The target is ApaG, a Co2+/Mg2+ efflux protein from Larsenimonas: MIDDPAAVIDVRVSPEYVAEDSDLKEGSFVFNYDVEIHNHGEQEVQLLRRYWRITQGSGQVQEVRGEGVVGEKPLIAGRGYFSYRSRAVMDCEVGVMEGSYTFSGDGGVEFEVSIPPFRLSPPNSVH

The starting binder is an antibody Fv: VH: QVQLVQSGSELKKPGASVKVSCKASGYTYYMRLMNWVRQAPGQGLEWMGWINRIMGKPTYAQGFTGRFVFSLDTSVSTAYLQISSLKAEDTAVYYCARPPNEQDFESDSSNYKDVWGQGTTVTVSS VL: DIQMTQSPSTLSASVGDRVTITCRASQSIYDELAWYQQKPGKAPKLLIYKANTLESGVPSRFSGSGSGTEFTLTISSLQPDDFATYYCQQYYSYLFTFGQGTKLEIK

Backbone model:
């Protein structure tokens, strides 16, 4: 059986609340998220597409699908990595963000890497 | 409310250069992203590209990868479009535009444009 | 590149009419589509994003629908202020594209 190409791709996401860009009067809660994508395999991969879903504490769900990330389709060398920062804007202080990336790997075969749910909340939020 | 105020109209000869500015006004604003859009006389809207403040590098649409340079000066909340070696076909209105801060999921990717500058007319004639 | 094709190119209508403008994408863009209104000499104004979400301050006579490759902008009862050129824009690809525009004229 061919090894699962997703198993060698490690996605790490570090969210951070941005109080200075948030506006309680307008109900706007801004979060940066730093993404690191590590290719622990030997073959180069290319990130082709992203999917994000954010579920806010209010129950509102927002989804984004798009080509690439931050205006590019990065090539990630074997044993290499790629990092970027982006933003999520919510109507609520608390939410959960999850998603997937679609990559093209060896022989042009496409595969998905899931991004496990992670929480968006200001510091010192009560759970 | 944030407004985008562009520099005034320019009349140039072929071969010259022009630098269009786009300043966010109202109060200090964290300028994340700036898009540039061209509209030649009697024509539709044409997306030229964008510059992402966080990544610090521009993305150019096909056809705009040579003589067109985007830049940001965050100290004065101003974006710039520079066009070198001007040609007659560069005659157009140039708009800066940005996505919303609070309404846009993954806003650094520049989705849709809710704030537009008033436009800068660049006329290139011999 | 994702090509966006609007129809019709020009539409003549009277005040009070219901008008529909269509936008077709060359591939699925899901719901990542915006509509803009532009009057002569003015910058475009955002009307709708996410295919069907009305921007704040836009009159409720404007509505959007569709997903995938086919989208519509509808004005339920045309007002004098609505005579303008309308553009769709996809933002699924990071290489954004506009439709060629639809000019809405007084009949």
């Amino acid at each position: 059986m061919i090894d699962d190409p997703a198993a060698v791709i490690d996605v790490r996401v570090s969210p951070e609340y941005v109080a200075e860009d948030s506006d309680l009067k307008e109900g706007s809660f801004v979060f940066n998220y730093d993404v690191e994508i590590h290719n622990h395999g030997e073959q180069e991969v290319q990130l082709l597409r992203r999917y994000w879903r954010i579920t806010q504490g209010s129950g509102q769900v927002q989804e984004v699908r798009g080509e690439g990330v931050v205006g590019e389709k990065p090539l990630i060398a074997g044993r290499g990595y790629f990092s970027y920062r982006s933003r999520a804007v919510m109507d609520c202080e608390v939410g959960v963000m999850e998603g997937s990336y679609t990559f093209s790997g060896d022989g042009g075969v496409e595969f998905e890497v899931s991004i496990p749910p992670f929480r968006l909340s200001p510091p010192n939020s009560v759970h | 409310q944030v407004q985008l105020v562009q520099s005034g109209s320019e009349l140039k000869k072929p071969g010259a250069s022009v630098k269009v500015s786009c300043k966010a006004s109202g109060y200090t604003y964290y300028m994340r992203l700036m898009n540039w859009v061209r509209q030649a006389p009697g024509q539709g809207l044409e997306w030229m590209g964008w510059i992402n403040r966080i990544m610090g590098k521009p993305t150019y649409a096909q056809g705009f990868t040579g003589r067109f340079v985007f830049s940001l000066d965050t100290s004065v909340s101003t974006a710039y479009l520079q066009i070198s070696s001007l040609k007659a076909e560069d005659t157009a209105v140039y708009y800066c535009a940005r996505p919303p801060n609070e309404q846009d999921f993954e806003s650094d990717s520049s989705n849709y444009k809710d704030v537009w500058g008033q436009g800068t007319t660049v006329t290139v004639s011999s | 590149d994702i090509q966006m094709t609007q129809s019709p190119s020009t539409l003549s209508a009277s005040v009070g009419d219901r008008v529909t403008i269509t936008c077709r994408a060359s591939q699925s863009i899901y719901d990542e589509l915006a509509w803009y209104q532009q009057k002569p000499g003015k910058a475009p104004k955002l009307l709708i994003y996410k295919a069907n979400t009305l921007e704040s301050g836009v009159p409720s006579r404007f509505s959007g629908s569709g997903s995938g490759t086919e989208f519509t902008l509808t004005i339920s009862s045309l007002q004098p202020d609505d005579f303008a050129t309308y553009y769709c824009q996809q933002y699924y690809s990071y290489l954004f594209t506009f439709g060629q525009g639809t000019k809405l004229e007084i009949k």

Binder residues carry H: (heavy chain) or L: (light chain) and are numbered sequentially along each chain; target residues have no prefix. All structures and binding effects here are computed, not measured.

The site spans several strands and nearby loops. Initially, CDR-H3 reaches a hydrophobic patch around W52, I54, A88 and M97, CDR-H2 rests on V70 and R85, and the light chain follows E63 to K73. Each design is compared with the baseline, the best design so far.

Problem: Would L:Y92F strengthen the binder's grip on the target?

Solution: Yes, it is predicted to, and it becomes the baseline. This CDR-L3 ring still lies against R65 and G66, and its backbone still hydrogen-bonds to E67. Without the hydroxyl, it also packs against R49 and E67 as the pose shifts, suggesting that this spot suits a nonpolar ring.

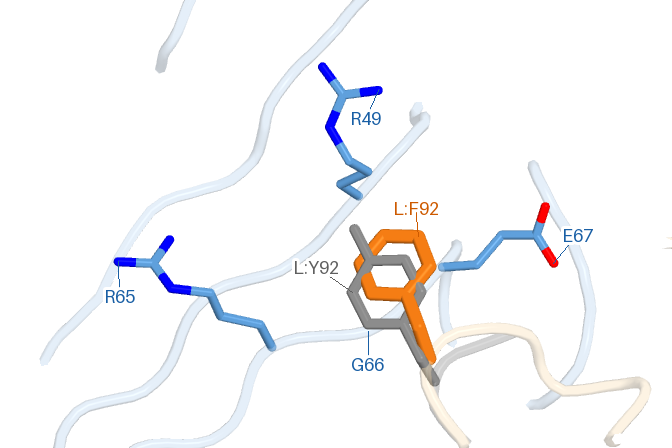
L:Y92F beside R49, R65, G66 and E67, with the old side chain gray, the new one orange and target residues blue. Dashes in these pictures mark polar contacts in a single prediction; the discussion ignores those that don't recur across predictions.

Problem: Is H:D104G worth pursuing for binding?

Solution: Not by itself; predicted binding is about unchanged, so the baseline stays. This CDR-H3 position bonds to V89 backbone to backbone, which glycine can also do.

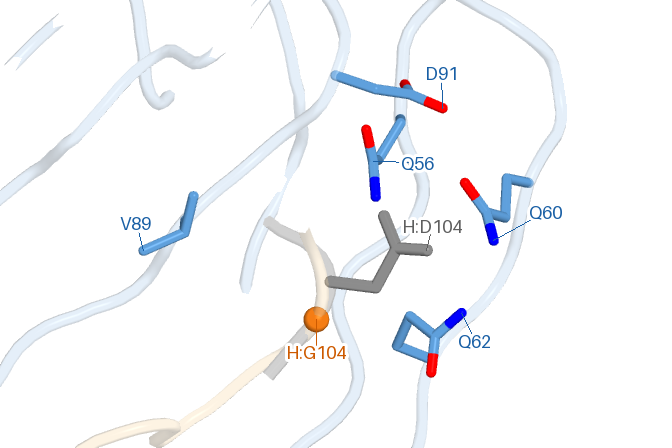
H:D104G near Q62, V89 and D91.

Problem: How does H:Y30R + L:S93A + L:Y94R fare against the baseline?

Solution: It is predicted to fare far worse and is dropped. Previously, H:Y30 touched D21, L:S93 hydrogen-bonded to E67, and L:Y94 lay across E67, G71 and E72. The variant cannot be placed reliably, and no single mutation can be blamed.

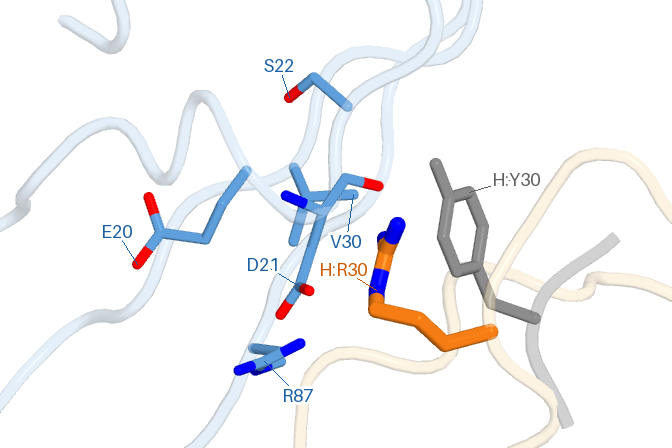
H:Y30R, laid onto the earlier pose, near E20, D21 and R87.

Problem: Would H:I54F + H:E106I + H:D108T tighten the grip?

Solution: Yes, modelled binding improves, and all three are kept. In CDR-H3, H:E106 and H:D108 both formed salt bridges with R50. In the shifted pose, H:I106 instead nestles against W52, I54, V64, A88 and M97, while its backbone pairs with R87 and V89. H:T108 grazes the region around V89, and H:F54 in CDR-H2 retains contact with R87. Burying a hydrophobic side chain plausibly outweighs the lost charge pairs, though the mutations are not separated.

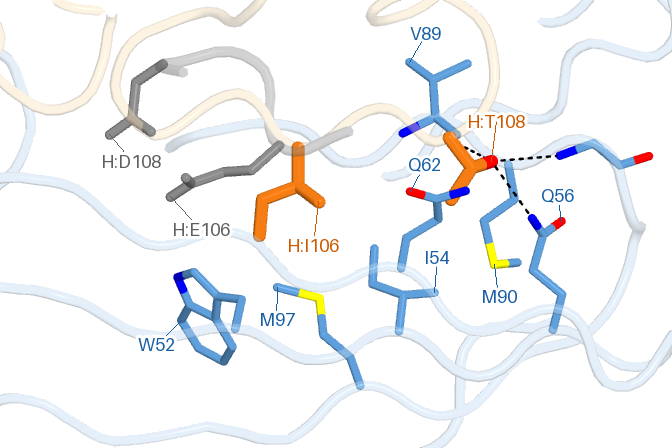
H:E106I + H:D108T among W52, I54, V89, M90 and M97.

Problem: Is H:P99D worth pursuing?

Solution: No, it is predicted to bind far worse, with no dependable pose, and is discarded. H:P99 has no steady target contact, so contacts do not explain this. Proline may help shape the base of CDR-H3.

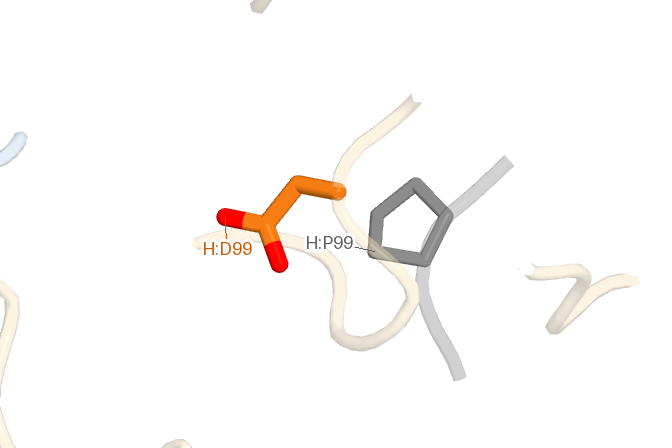
H:P99D, with no target residue close enough to be drawn.

Problem: How does H:D104E compare with the baseline?

Solution: It fares about equally in the prediction and is not adopted. H:D104 touched V69 and V70 and hydrogen-bonded with V70 and S86, whereas the longer glutamate only brushes S86 and R87. Aspartate's particular contacts seem dispensable.

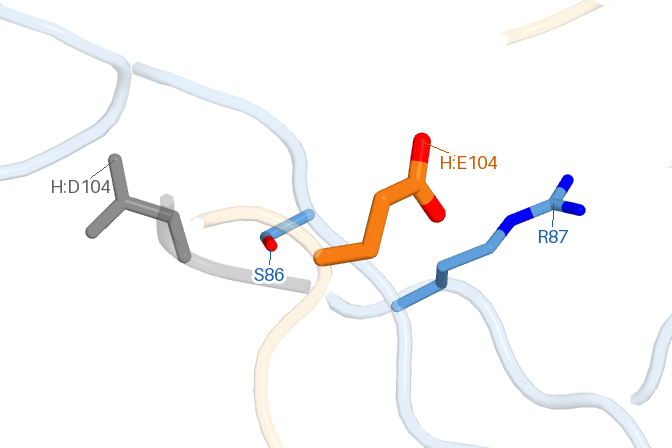
H:D104E near S86 and R87, with the old binder laid onto the new pose.

Problem: Would H:M55I + H:D104G + H:S107I strengthen the grip?

Solution: Yes, computed binding improves, making this the baseline. H:I55 keeps methionine's contact with V70 but not S86. H:G104 gives up V69 and V70, bonding through its backbone to Y33 and S86. H:I107 packs against V89, which serine only skimmed, and its backbone bonds to Q62. The added nonpolar contact may help, but the credit belongs to the set.

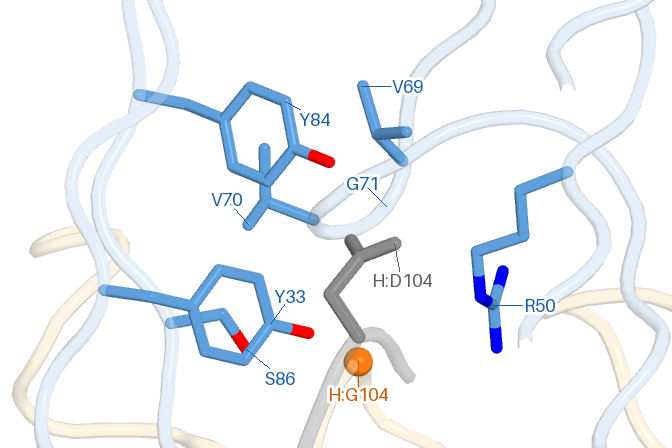
H:D104G near Y33, V70 and S86.

Problem: Is H:N52D + H:Q103P + H:F105R worth pursuing?

Solution: No, predicted binding is far worse, so the baseline stands. H:N52 and its replacement both lack steady target contacts, while H:P103 newly meets S28 and D91. H:F105 lay against R87, but arginine only grazes Q62 and V89, perhaps repelled by R87's like charge. The pose shifts, and H:I106 loses Y33 and W52.

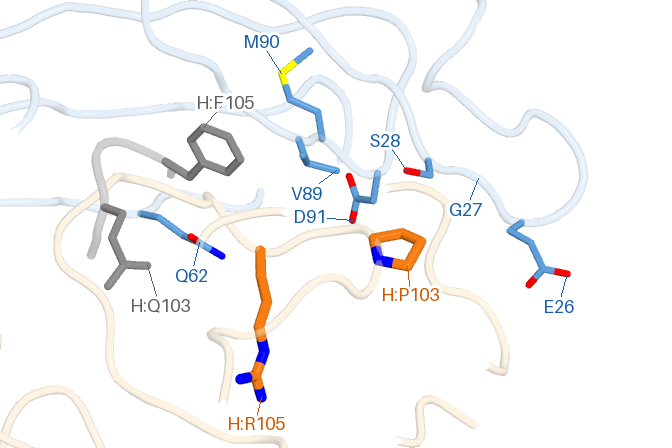
H:Q103P + H:F105R near S28, Q62, V89 and D91, with the old binder laid onto the new pose.

Problem: How does H:R32Y fare?

Solution: It is predicted to fare better and is carried forward. In CDR-H1, the arginine had no steady partner, and tyrosine only lightly touches D21 and R87. Such faint contacts explain little; removing a positive charge near R87 may be the benefit.

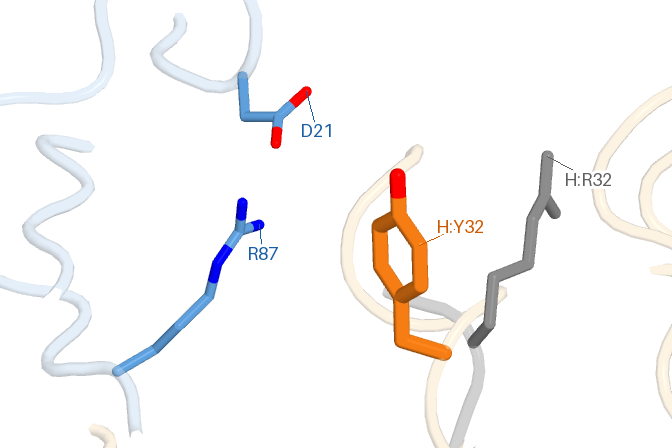
H:R32Y beside D21 and R87.

Problem: Would L:Y30M improve the grip?

Solution: No, the modelled grip is far weaker, and tyrosine stays. Its ring, in CDR-L1, rests against R65; with methionine, no reliable pose emerges. A flat aromatic face probably supports arginine better than a flexible chain does.

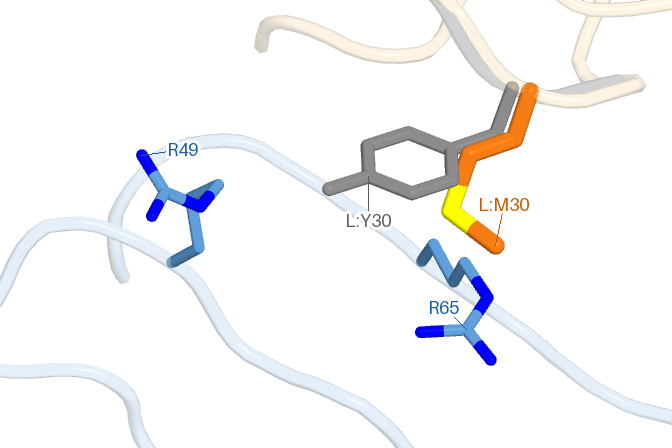
L:Y30M, laid onto the earlier pose, near R49 and R65.

Problem: Is H:F105R + H:S110D + H:D114A worth pursuing?

Solution: No, it is expected to bind far worse and is set aside. H:R105 trades the ring's packing against R87 for glancing contacts, and H:D110 loses serine's hydrogen bond to D91. Neither H:D114 nor its replacement steadily touches the target. CDR-H2 also loses contacts with R85 and V70, and a new H:K57 salt bridge to E72 evidently does not compensate.

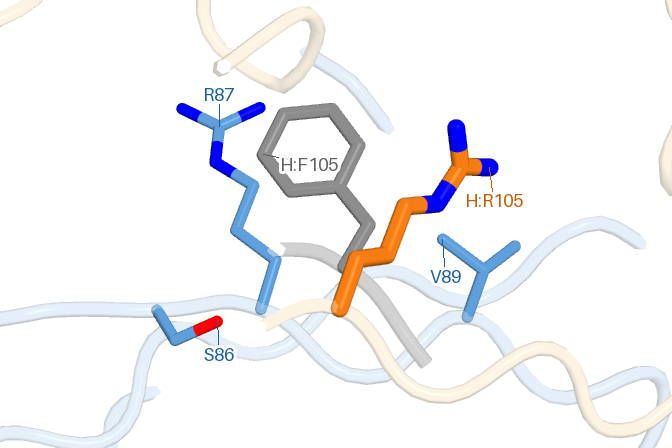
H:F105R near S86, R87 and V89.

Problem: How does H:Q103P + H:F105R + H:S110D fare?

Solution: It fares worse in the prediction and is not kept. H:Q103 skimmed R50 and E67, whereas proline meets G27, S28 and D91. H:R105 again leaves R87, and H:D110 exchanges D91 for a salt bridge with R50. Neighbouring residues lose contacts with Q62, V89 and M90, suggesting that CDR-H3 sits less snugly.

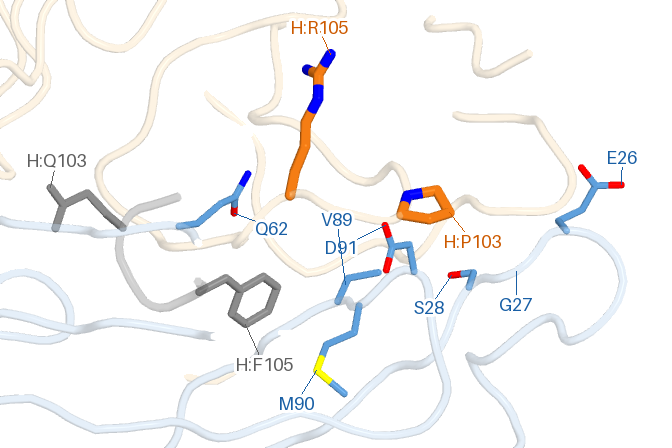
H:Q103P + H:F105R near G27, S28, Q62 and D91, with the old binder laid onto the new pose.

Problem: Would H:S110D alone strengthen the grip?

Solution: No, predicted binding is far weaker, with no trustworthy pose, so serine stays. Aspartate replaces D91's hydrogen-bond partner with a like charge. Repulsion would fit all three designs carrying it, and the R50 salt bridge may have softened the loss in the previous one.

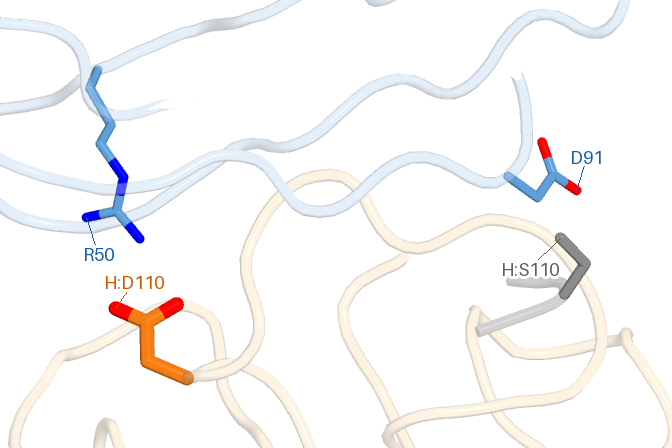
H:S110D, laid onto the earlier pose, near R50 and D91.

Problem: Is H:Q103P alone worth pursuing?

Solution: Not for binding; the prediction is about unchanged, and the baseline stays. Only glutamine's faint contacts with R50 and E67 disappear. This suggests that the earlier losses involving this proline owe more to its companion mutations.

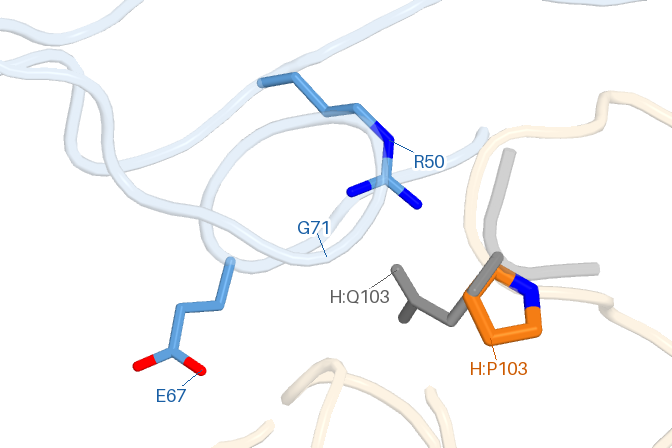
H:Q103P near R50, E67 and G71.

The best design carries H:R32Y + H:I54F + H:M55I + H:D104G + H:E106I + H:S107I + H:D108T + L:Y92F. Its interface is modelled confidently, and it is predicted to bind far better than the start: VH: QVQLVQSGSELKKPGASVKVSCKASGYTYYMYLMNWVRQAPGQGLEWMGWINRFIGKPTYAQGFTGRFVFSLDTSVSTAYLQISSLKAEDTAVYYCARPPNEQGFIITSSNYKDVWGQGTTVTVSS VL: DIQMTQSPSTLSASVGDRVTITCRASQSIYDELAWYQQKPGKAPKLLIYKANTLESGVPSRFSGSGSGTEFTLTISSLQPDDFATYYCQQYFSYLFTFGQGTKLEIK

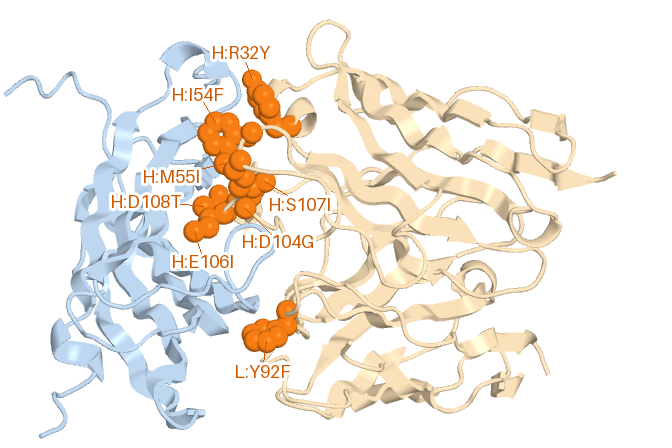
The final complex, with the target pale blue, the binder pale orange and side chains that differ from the start as orange spheres.

The predictions favor a CDR-H3 whose backbone pairs with R87 and V89, with hydrophobic H:I106 against Y33, W52, I54, A88 and M97, H:I107 against V89, and H:T108 beside M90. They favor aromatic rings against the target's arginines: H:F54 at R85 and R87, H:F105 at R87, L:Y30 at R65, and L:F92 at R49 and R65. Around these, they favor a small, neutral hydrogen-bond donor at H:S110 facing D91, tyrosine over arginine at H:32, and retaining L:S93 and L:Y94 along E67. H:103 and H:104 tolerate the substitutions tried.

The changes to avoid, by these predictions, are aspartate at H:99 or H:110 and methionine at L:30. Arginine at H:105 is also suspect, although it is only tested alongside other mutations.